# Mutating a nanobody against a Prasinovirus GxxExxY protein

## The starting design

The starting design is a 125-residue nanobody that sits with its CDR2 and CDR3 loops against a GxxExxY protein from an unclassified Prasinovirus. The target sequence may represent a single domain of that protein.

Target sequence: MADLVRDVTQAVWTALGPGYSESVYHNAMEVALRKRGVPYETERIIPVTYDGHNVGNVRADIIIDNKIVIEIKSVSRMTEQFRIQIQKYMELTGCKEGYLVNFPTTDSVVHVEYIN

Starting nanobody: DVQLVESGGGSVQAGGSLRLSCAASGKTSSLAIMGWFRQAPGKEREGVAAGNTNYDYTYYADSVKGRFTVSLDNAENTVYLQMNSLKPEDTALYYCAAATESGTLREIFSVFDYWGQGTQVTVSS

Modelled complex:
């Protein structure tokens, strides 16, 4: 699975490069997954509860096999907040693996970070 | 351009096991996902299991989870369905299927373009 996420991310970056919105990279990753025969969920809505009440929803970008959550960013600098976010999504979904993916805003190296 | 040939069907008593095989030939390098379907008399064909050709992904219908296992041998271009703890309701014509792309998880059994002729599985009580 780590090889899958890295391969998909690199293929998208090699083809597109910098300069697109986060949603463009997200959609391209979906195409790359389909061409590799990998079924996926996209934009899963996850309710957040407080004391038995729904207090909001979060949205996971890509989920594979109820085991892997992928969160896609397109920012110049990664932050600890992004790691906290994906860890929370893993907790809420029961996914045991997370991949934090960043498509840089300039001509730089794509980032794929494994979170367990 | 892709041909699929199933084998391994037969009759077995409830609780027994069978292993289905499906050999793919032709332009098999384009295949991304393979799977199994079944159709019982008087019922619609339904997806049973699917497996990826390049990664360790598998998906199962709820009715067969824990009893059936799909596996692929890429060197032989063959997909298998190991069926354990068989029940009379598993009686059906089983089809092998393949596709060059997947879709979302909701579309997993809707993407298949290539089909075998089927192999009969009969489970007696």
């Amino acid at each position: 699975m780590a090889d899958l996420v890295r391969d998909v991310t690199q293929a998208v970056w090699t083809a597109l490069g910098p300069g697109y919105s986060e949603s463009v990279y997200h959609n391209a990753m979906e195409v790359a997954l389909r061409k590799r025969g990998v079924p996926y969920e996209t934009e899963r809505i996850i309710p957040v509860t407080y004391d038995g009440h729904n207090v909001g929803n979060v949205r996971a970008d890509i989920i594979i096999d109820n085991k892997i959550v992928i969160e896609i960013k397109s920012v110049s600098r990664m932050t600890e907040q992004f790691r906290i976010q994906i860890q929370k999504y893993m907790e809420l979904t029961g996914c045991k693996e997370g991949y934090l993916v960043n498509f840089p805003t300039t001509d730089s190296v794509v980032h794929v970070e494994y979170i367990n | 351009d892709v041909q699929l040939v199933e084998s391994g069907g037969g009759s077995v008593q409830a609780g027994g096991s069978l292993r289905l095989s499906c050999a793919a030939s032709g332009k098999t390098s384009s295949l991304a996902i393979m799977g199994w379907f079944r159709q019982a008399p008087g019922k619609e064909r339904e997806g049973v299991a699917a497996g990826n050709t390049n990664y360790d992904y598998t998906y199962y219908a709820d009715s067969v989870k824990g009893r059936f296992t799909v596996s692929l041998d890429n060197a032989e271009n063959t997909v298998y369905l190991q069926m354990n703890s068989l029940k009379p309701e598993d009686t059906a014509l089983y089809y092998c299927a393949a596709a060059t792309e997947s879709g979302t998880l909701r579309e997993i059994f809707s993407v298949f373009d290539y089909w075998g002729q089927g192999t009969q599985v009969t489970v007696s009580s």

All structures and binding effects described here are computed, and none has been measured. Residues are numbered sequentially along each chain, without an antibody numbering scheme.

The site centres on a stretch of the target that leaves a helix at R34, K35 and R36, crosses a loop at G37, V38 and P39, and enters a strand at Y40 and E41. CDR3 follows this stretch. Binder E101 forms a salt bridge with target K35, S102 hydrogen-bonds to the backbone of target R34 and V38, and L105 pairs its backbone with that of target Y40. Binder T104 and I108 rest against target Y40 and P39, respectively.

In CDR2, N52 hydrogen-bonds to the backbone of target R36 and G37, Y55 lies against target L4 and R36, and Y57 meets target P39 and D65. This design is the first running best, and each variant is made from and compared with the running best of the moment.

## E to R at position 101

Predicted affinity falls, and the starting design is retained. Binder E101 lies against target R34 and K35 and pairs with the lysine's charge. Arginine gives up that salt bridge and brings a positive charge near R34. The likely repulsion seems to outweigh a new contact between binder I33 and target G37.

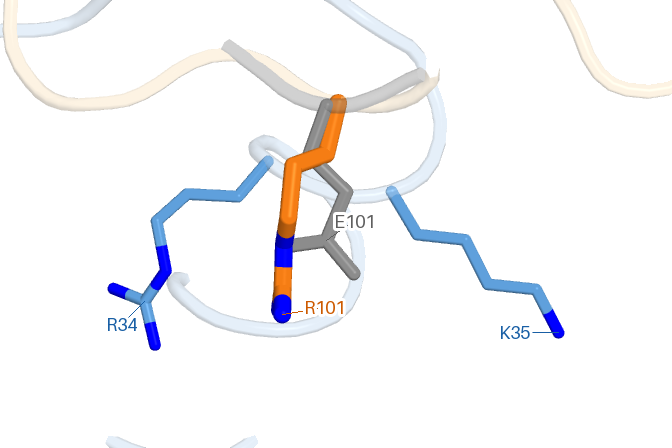
E to R at position 101 beside target R34 and K35, with the old side chain gray, the new one orange and target residues blue. Here and below, any dashes link polar atoms that lie close in one sampled model; a bond that most other predictions lack is treated as absent in the text.

## N to Y at position 52

Predicted affinity falls sharply, and the mutation is set aside. The compact N52 of CDR2 hydrogen-bonds to the backbone of target R36 and G37. With tyrosine the binder cannot be placed reliably, plausibly because the ring is too large to fit so near the target's main chain.

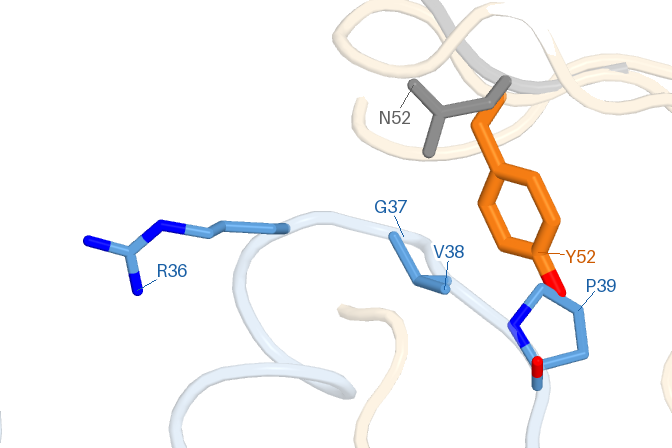
N to Y at position 52, overlaid on the earlier pose near target R36, G37, V38 and P39.

## Y to L at position 55

Predicted affinity rises, making this variant the running best. Binder Y55 touches target L4 and R36, whereas leucine keeps no consistent contact. Elsewhere, binder E101 adds a salt bridge to target R34, while N52 loses its hydrogen bond to target G37 and S102 its contact with target P39. The added charge pair may help, but the contacts at position 55 do not explain the gain.

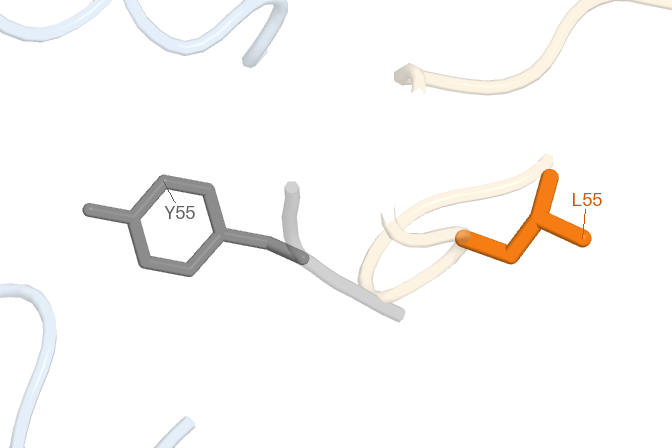
Y to L at position 55, with the old binder overlaid on the new pose and no target residue near enough to draw.

## A to S at position 32, S to E at 102, G to W at 103 and L to D at 105

Together these mutations cause a steep fall in predicted affinity and are dropped. Binder A32 and G103 only graze the target, while S102 and L105 hydrogen-bond to its backbone. The variant has no dependable placement. Tryptophan may crowd the interface, and aspartate may be repelled by target E41, but no single cause is isolated.

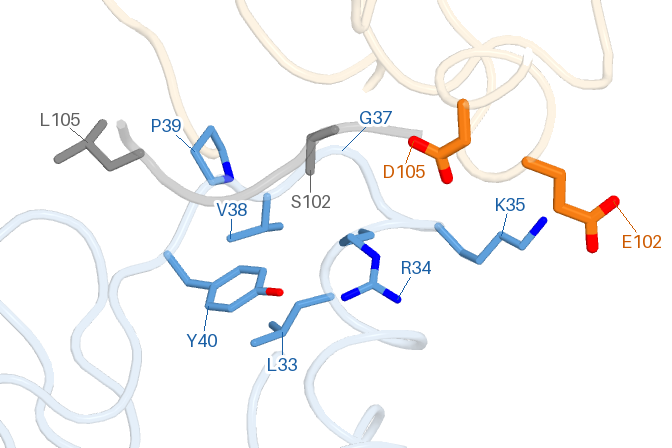
L to D at position 105 and S to E at 102, overlaid on the earlier pose near target R34 and G37 to Y40.

## N to V at position 52, D to G at 56, S to N at 102 and I to F at 108

The running best stays, as predicted affinity falls a long way. Binder N52 and S102 hold the target's backbone, D56 touches target M1, and I108 rests on target P39. Valine has no side-chain hydrogen bond to offer, glycine removes a side chain, and the other two mutations add bulk. Any of these could underlie the uncertain binding geometry.

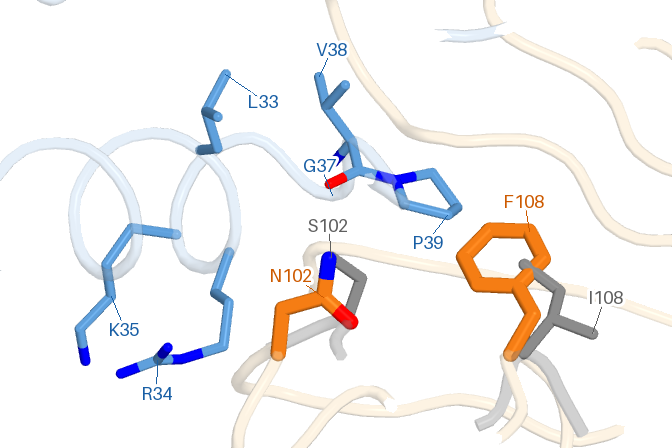
S to N at position 102 and I to F at 108, overlaid on the earlier pose near target R34, G37, V38 and P39.

## G to A at position 103

Here predicted affinity rises, and A103 joins L55 in the running best. Like glycine, alanine only brushes target R34, V38, P39 and Y40. Binder Y57 shifts from target P39 and D65 toward M1, and N52 loses its hydrogen bond to target R36. These changes do not clearly explain the gain, though alanine may steady CDR3 by restricting its backbone.

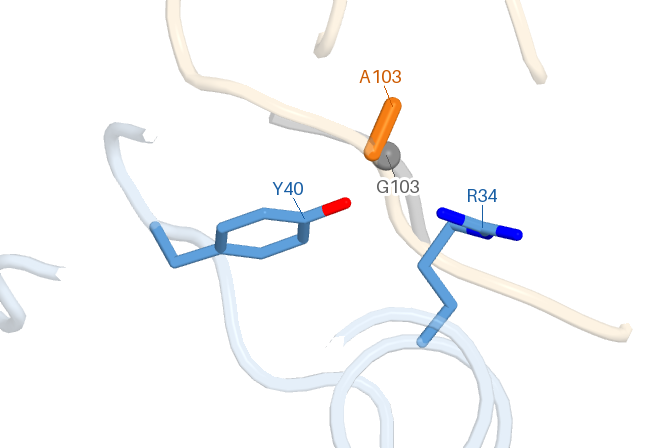
G to A at position 103 beside target R34 and Y40.

## L to T at position 105

Predicted affinity holds roughly level, so leucine stays. Both residues touch target P39 and E41 and pair their backbone with Y40. Threonine also rests against Y40, and binder Y59 reaches target P39. A smaller, partly polar side chain apparently covers this strand about as well.

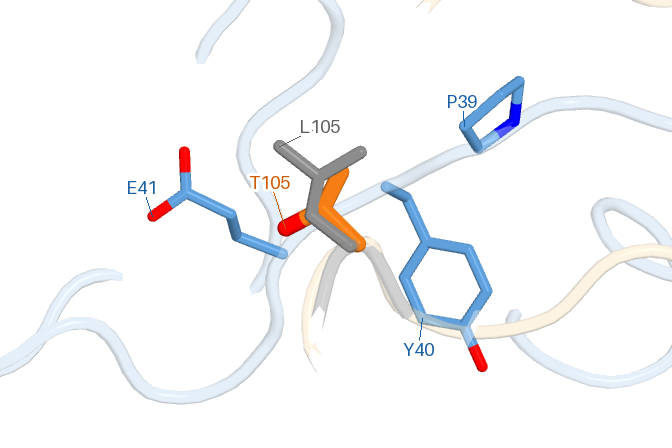
L to T at position 105 beside target P39, Y40 and E41.

## Y to N at position 57

A large fall in predicted affinity leaves the running best unchanged. Binder Y57 now lies against target M1, L4, V38 and I64, a hydrophobic patch. Asparagine is small and polar, so it probably covers this patch poorly, and the complex no longer has a well-defined arrangement.

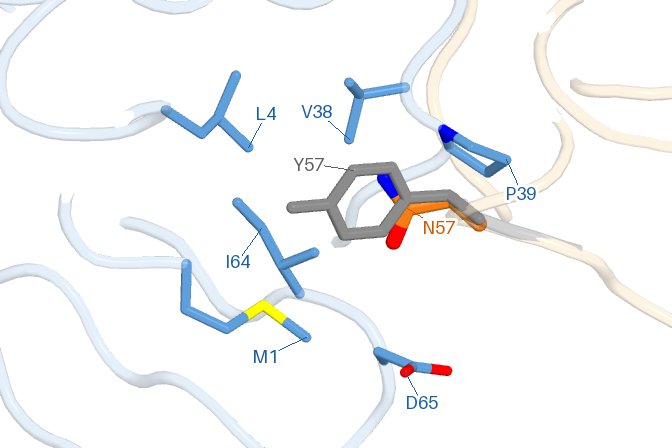
Y to N at position 57, overlaid on the earlier pose near target M1, L4, V38 and I64.

## I to V at position 33, Y to A at 57, E to D at 101 and S to N at 102

Predicted affinity falls heavily, and none of these mutations is kept. Binder I33 is peripheral, but alanine removes the Y57 ring from the hydrophobic patch, aspartate shortens the reach of E101 toward target R34 and K35, and asparagine enlarges S102 beside the target's backbone. No reliable complex emerges, and the effects cannot be separated.

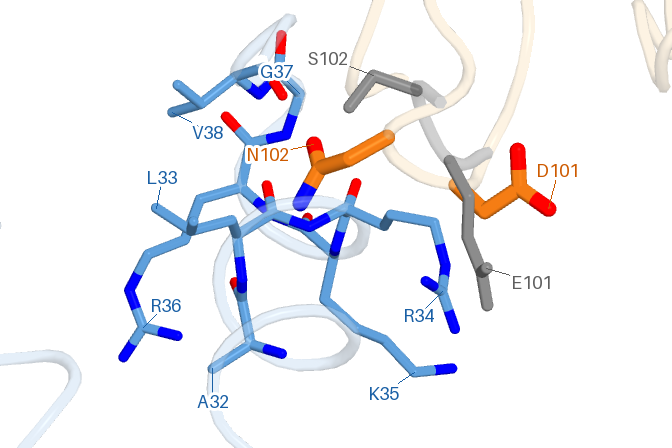
S to N at position 102 and E to D at 101, overlaid on the earlier pose near target R34 to V38.

## N to T at position 52

This mutation brings a steep fall in predicted affinity and is discarded. In the running best, binder N52 touches target G37 without a hydrogen bond, yet threonine leaves the binder's position unresolved. Threonine branches next to the backbone, which may be awkward so close to the target's loop.

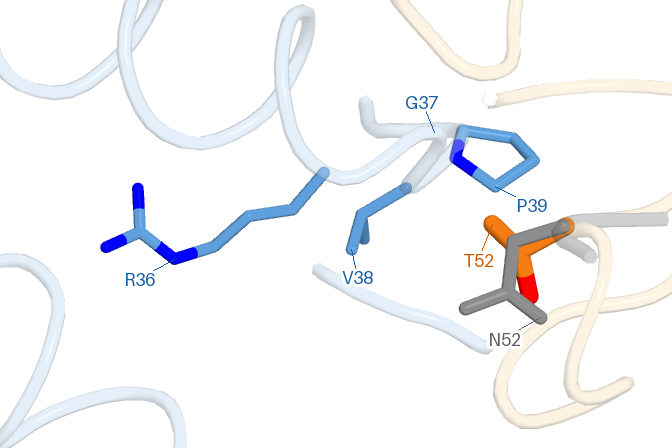
N to T at position 52, overlaid on the earlier pose near target R36 to P39.

## A to I at position 32, I to E at 33, Y to E at 57 and S to G at 102

Predicted affinity falls far below that of the running best, which is retained. The mutations add bulk and charge where binder A32 and I33 skim the target, replace Y57 with an acid at the hydrophobic patch, and remove the S102 hydroxyl beside the target's backbone. Each could contribute to the lack of a trustworthy placement.

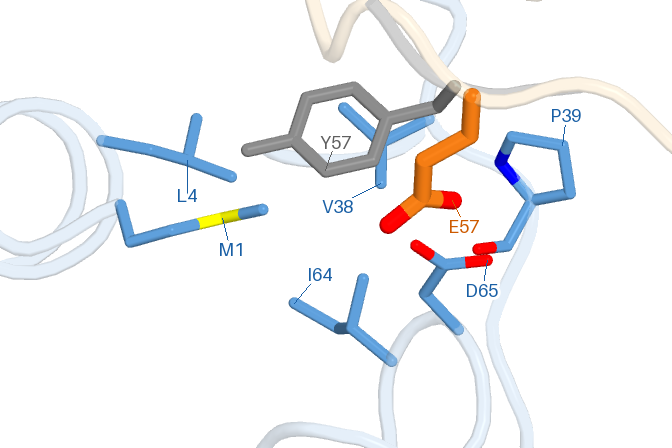
Y to E at position 57, overlaid on the earlier pose near target M1, L4, V38 and I64.

## L to A at position 105

Leucine is kept, because predicted affinity falls sharply with alanine. The backbone pairing with target Y40 survives, but the contacts with P39 and E41 disappear. Threonine preserves those contacts and is tolerated, which suggests that this position needs enough side chain to reach them.

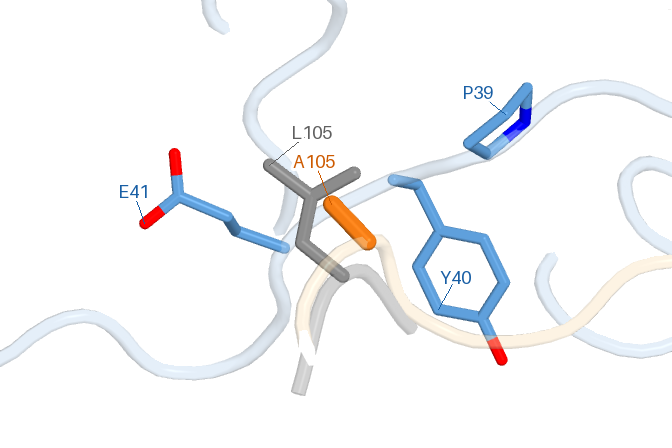
L to A at position 105 beside target P39, Y40 and E41.

## I to L at position 33

Predicted affinity is essentially unchanged, and the binder keeps I33. Either side chain makes only glancing contact with target G37 and P39, so exchanging these similar hydrophobic residues probably alters little.

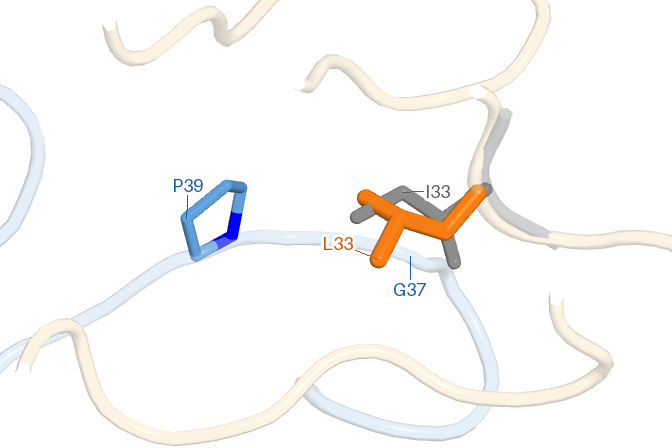
I to L at binder position 33 beside target G37 and P39.

## N to V at position 52, T to Y at 58, S to R at 102 and T to S at 104

The combination is dropped after a large fall in predicted affinity. Valine puts a branched side chain where N52 meets target G37, and arginine puts bulk and positive charge where S102 bonds to target R34. Binder T58 is barely in reach of target D65, while T104 rests on target Y40. The variant's placement is too uncertain to show which mutation matters.

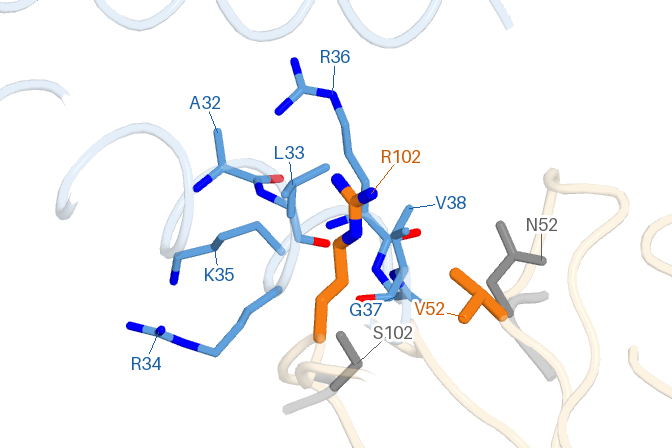
S to R at position 102 and N to V at 52, overlaid on the earlier pose near target R34 to V38.

## A to H at position 32

Predicted affinity falls steeply, so alanine remains. Binder A32, in CDR1, lightly touches target R34 through G37, and histidine yields no convincing complex. The slight original contact may conceal a tight space that cannot take a ring.

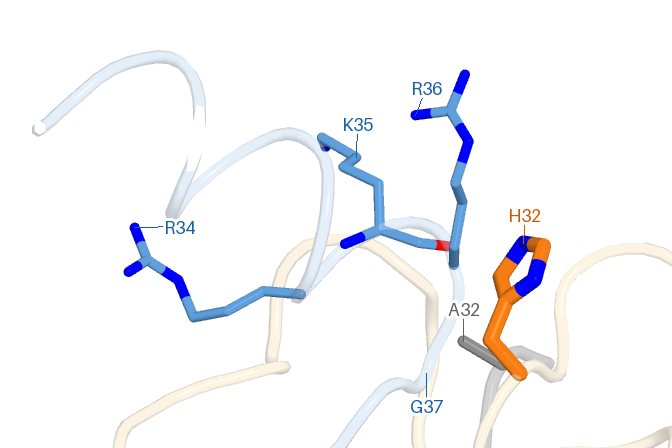
A to H at binder position 32, overlaid on the earlier pose near target R34 to G37.

## N to S at position 52, T to V at 100, E to R at 101 and L to M at 105

Predicted affinity falls markedly, leaving the running best in place. Binder N52 touches target G37, T100 skims target R34 and K35, E101 forms salt bridges with both, and L105 covers target P39 and E41. The new geometry is undetermined. The charge reversal is a plausible contributor, since it is unfavorable alone, but the other mutations cannot be judged individually.

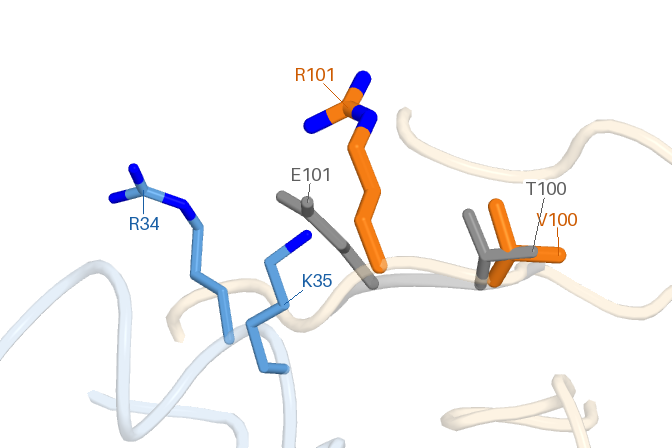
E to R at position 101 and T to V at 100, overlaid on the earlier pose near target R34 and K35.

## N to S at position 52, L to Y at 55, Y to I at 57 and L to T at 105

Predicted affinity rises, and all four mutations enter the running best. Binder S52 keeps the contact with target G37 and adds a hydrogen bond to the R36 backbone, as does the unmutated N54. Restored Y55 lies against target L4, R36 and V38, where leucine had no stable contact, while I57 retains target M1, V38 and I64. Binder T105 touches target P39, Y40 and E41, and Y59 reaches P39, although E101 loses its salt bridge to target R34.

Y55 and I57 appear to share the hydrophobic patch, which may explain why tyrosine suits this setting despite the earlier gain with leucine. Still, no mutation can take individual credit, and T105 is neutral alone.

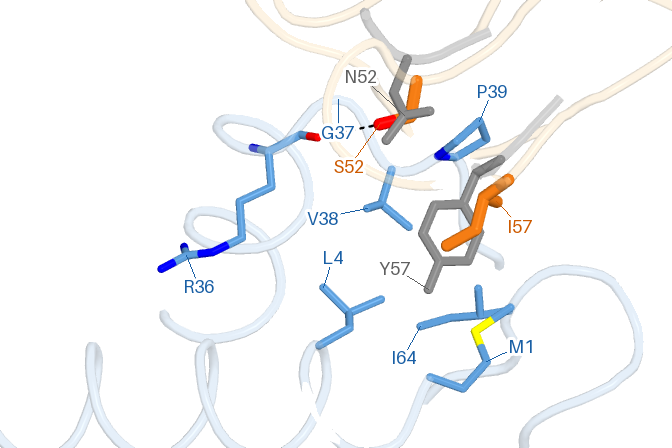
Y to I at position 57 and N to S at 52 beside target M1, L4, R36 to P39 and I64.

## Y to R at position 55

With arginine, predicted affinity falls sharply, and Y55 is retained. The tyrosine rests against target L4, R36 and V38. Arginine would bring positive charge near R36 and a hydrophobic surface, a mismatch that may explain why no clear binding arrangement is found.

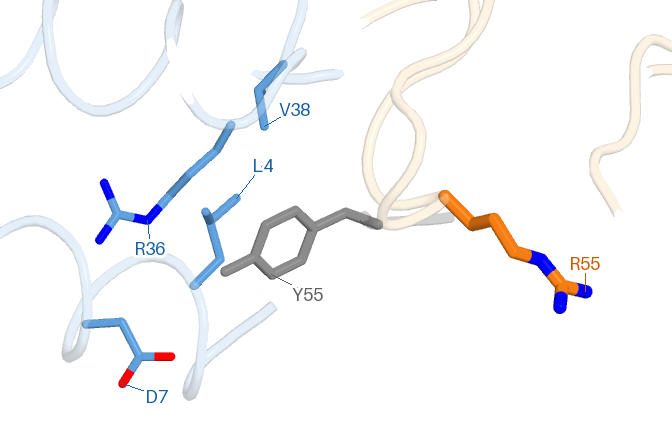
Y to R at position 55, overlaid on the earlier pose near target L4, D7, R36 and V38.

## The final design

The best design overall differs from the start by N to S at position 52, Y to I at 57, G to A at 103 and L to T at 105, with position 55 back at tyrosine. Its predicted affinity is far above that of the starting design, and its interface is modelled with confidence.

Final nanobody: DVQLVESGGGSVQAGGSLRLSCAASGKTSSLAIMGWFRQAPGKEREGVAAGSTNYDITYYADSVKGRFTVSLDNAENTVYLQMNSLKPEDTALYYCAAATESATTREIFSVFDYWGQGTQVTVSS

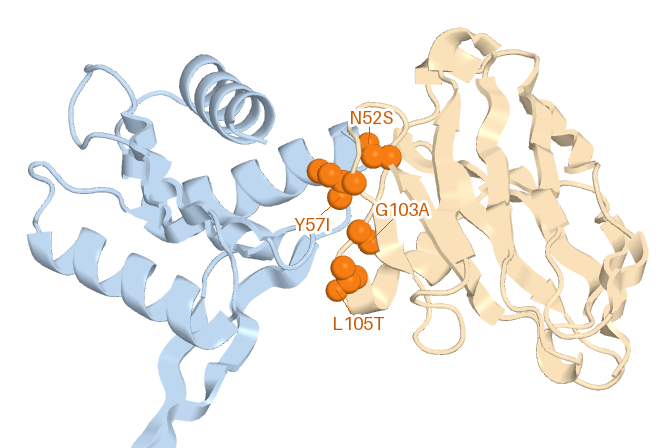
The final complex, with the target pale blue, the binder pale orange and side chains that differ from the start as orange spheres.

## What the target wants from a binder

The predictions favor a CDR3 that follows the target's backbone from R34 to Y40. Binder E101 supplies an acid for target K35, and S102 provides backbone hydrogen bonds, although every replacement of S102 comes with other mutations. Alanine is preferred to glycine at position 103. Position 105 needs enough side chain to reach target P39 and E41, which leucine and threonine both provide.

In CDR2, the predictions favor a small polar residue without a branch next to the backbone at position 52, either serine or asparagine. Position 57 needs a sizeable hydrophobic side chain for target M1, V38 and I64. Position 55 takes leucine or tyrosine, apparently depending on its neighbors.

The predictions argue against arginine at binder positions 55 and 101, a ring at 32 or 52, threonine at 52, a small polar residue at 57, and trimming position 105 to alanine.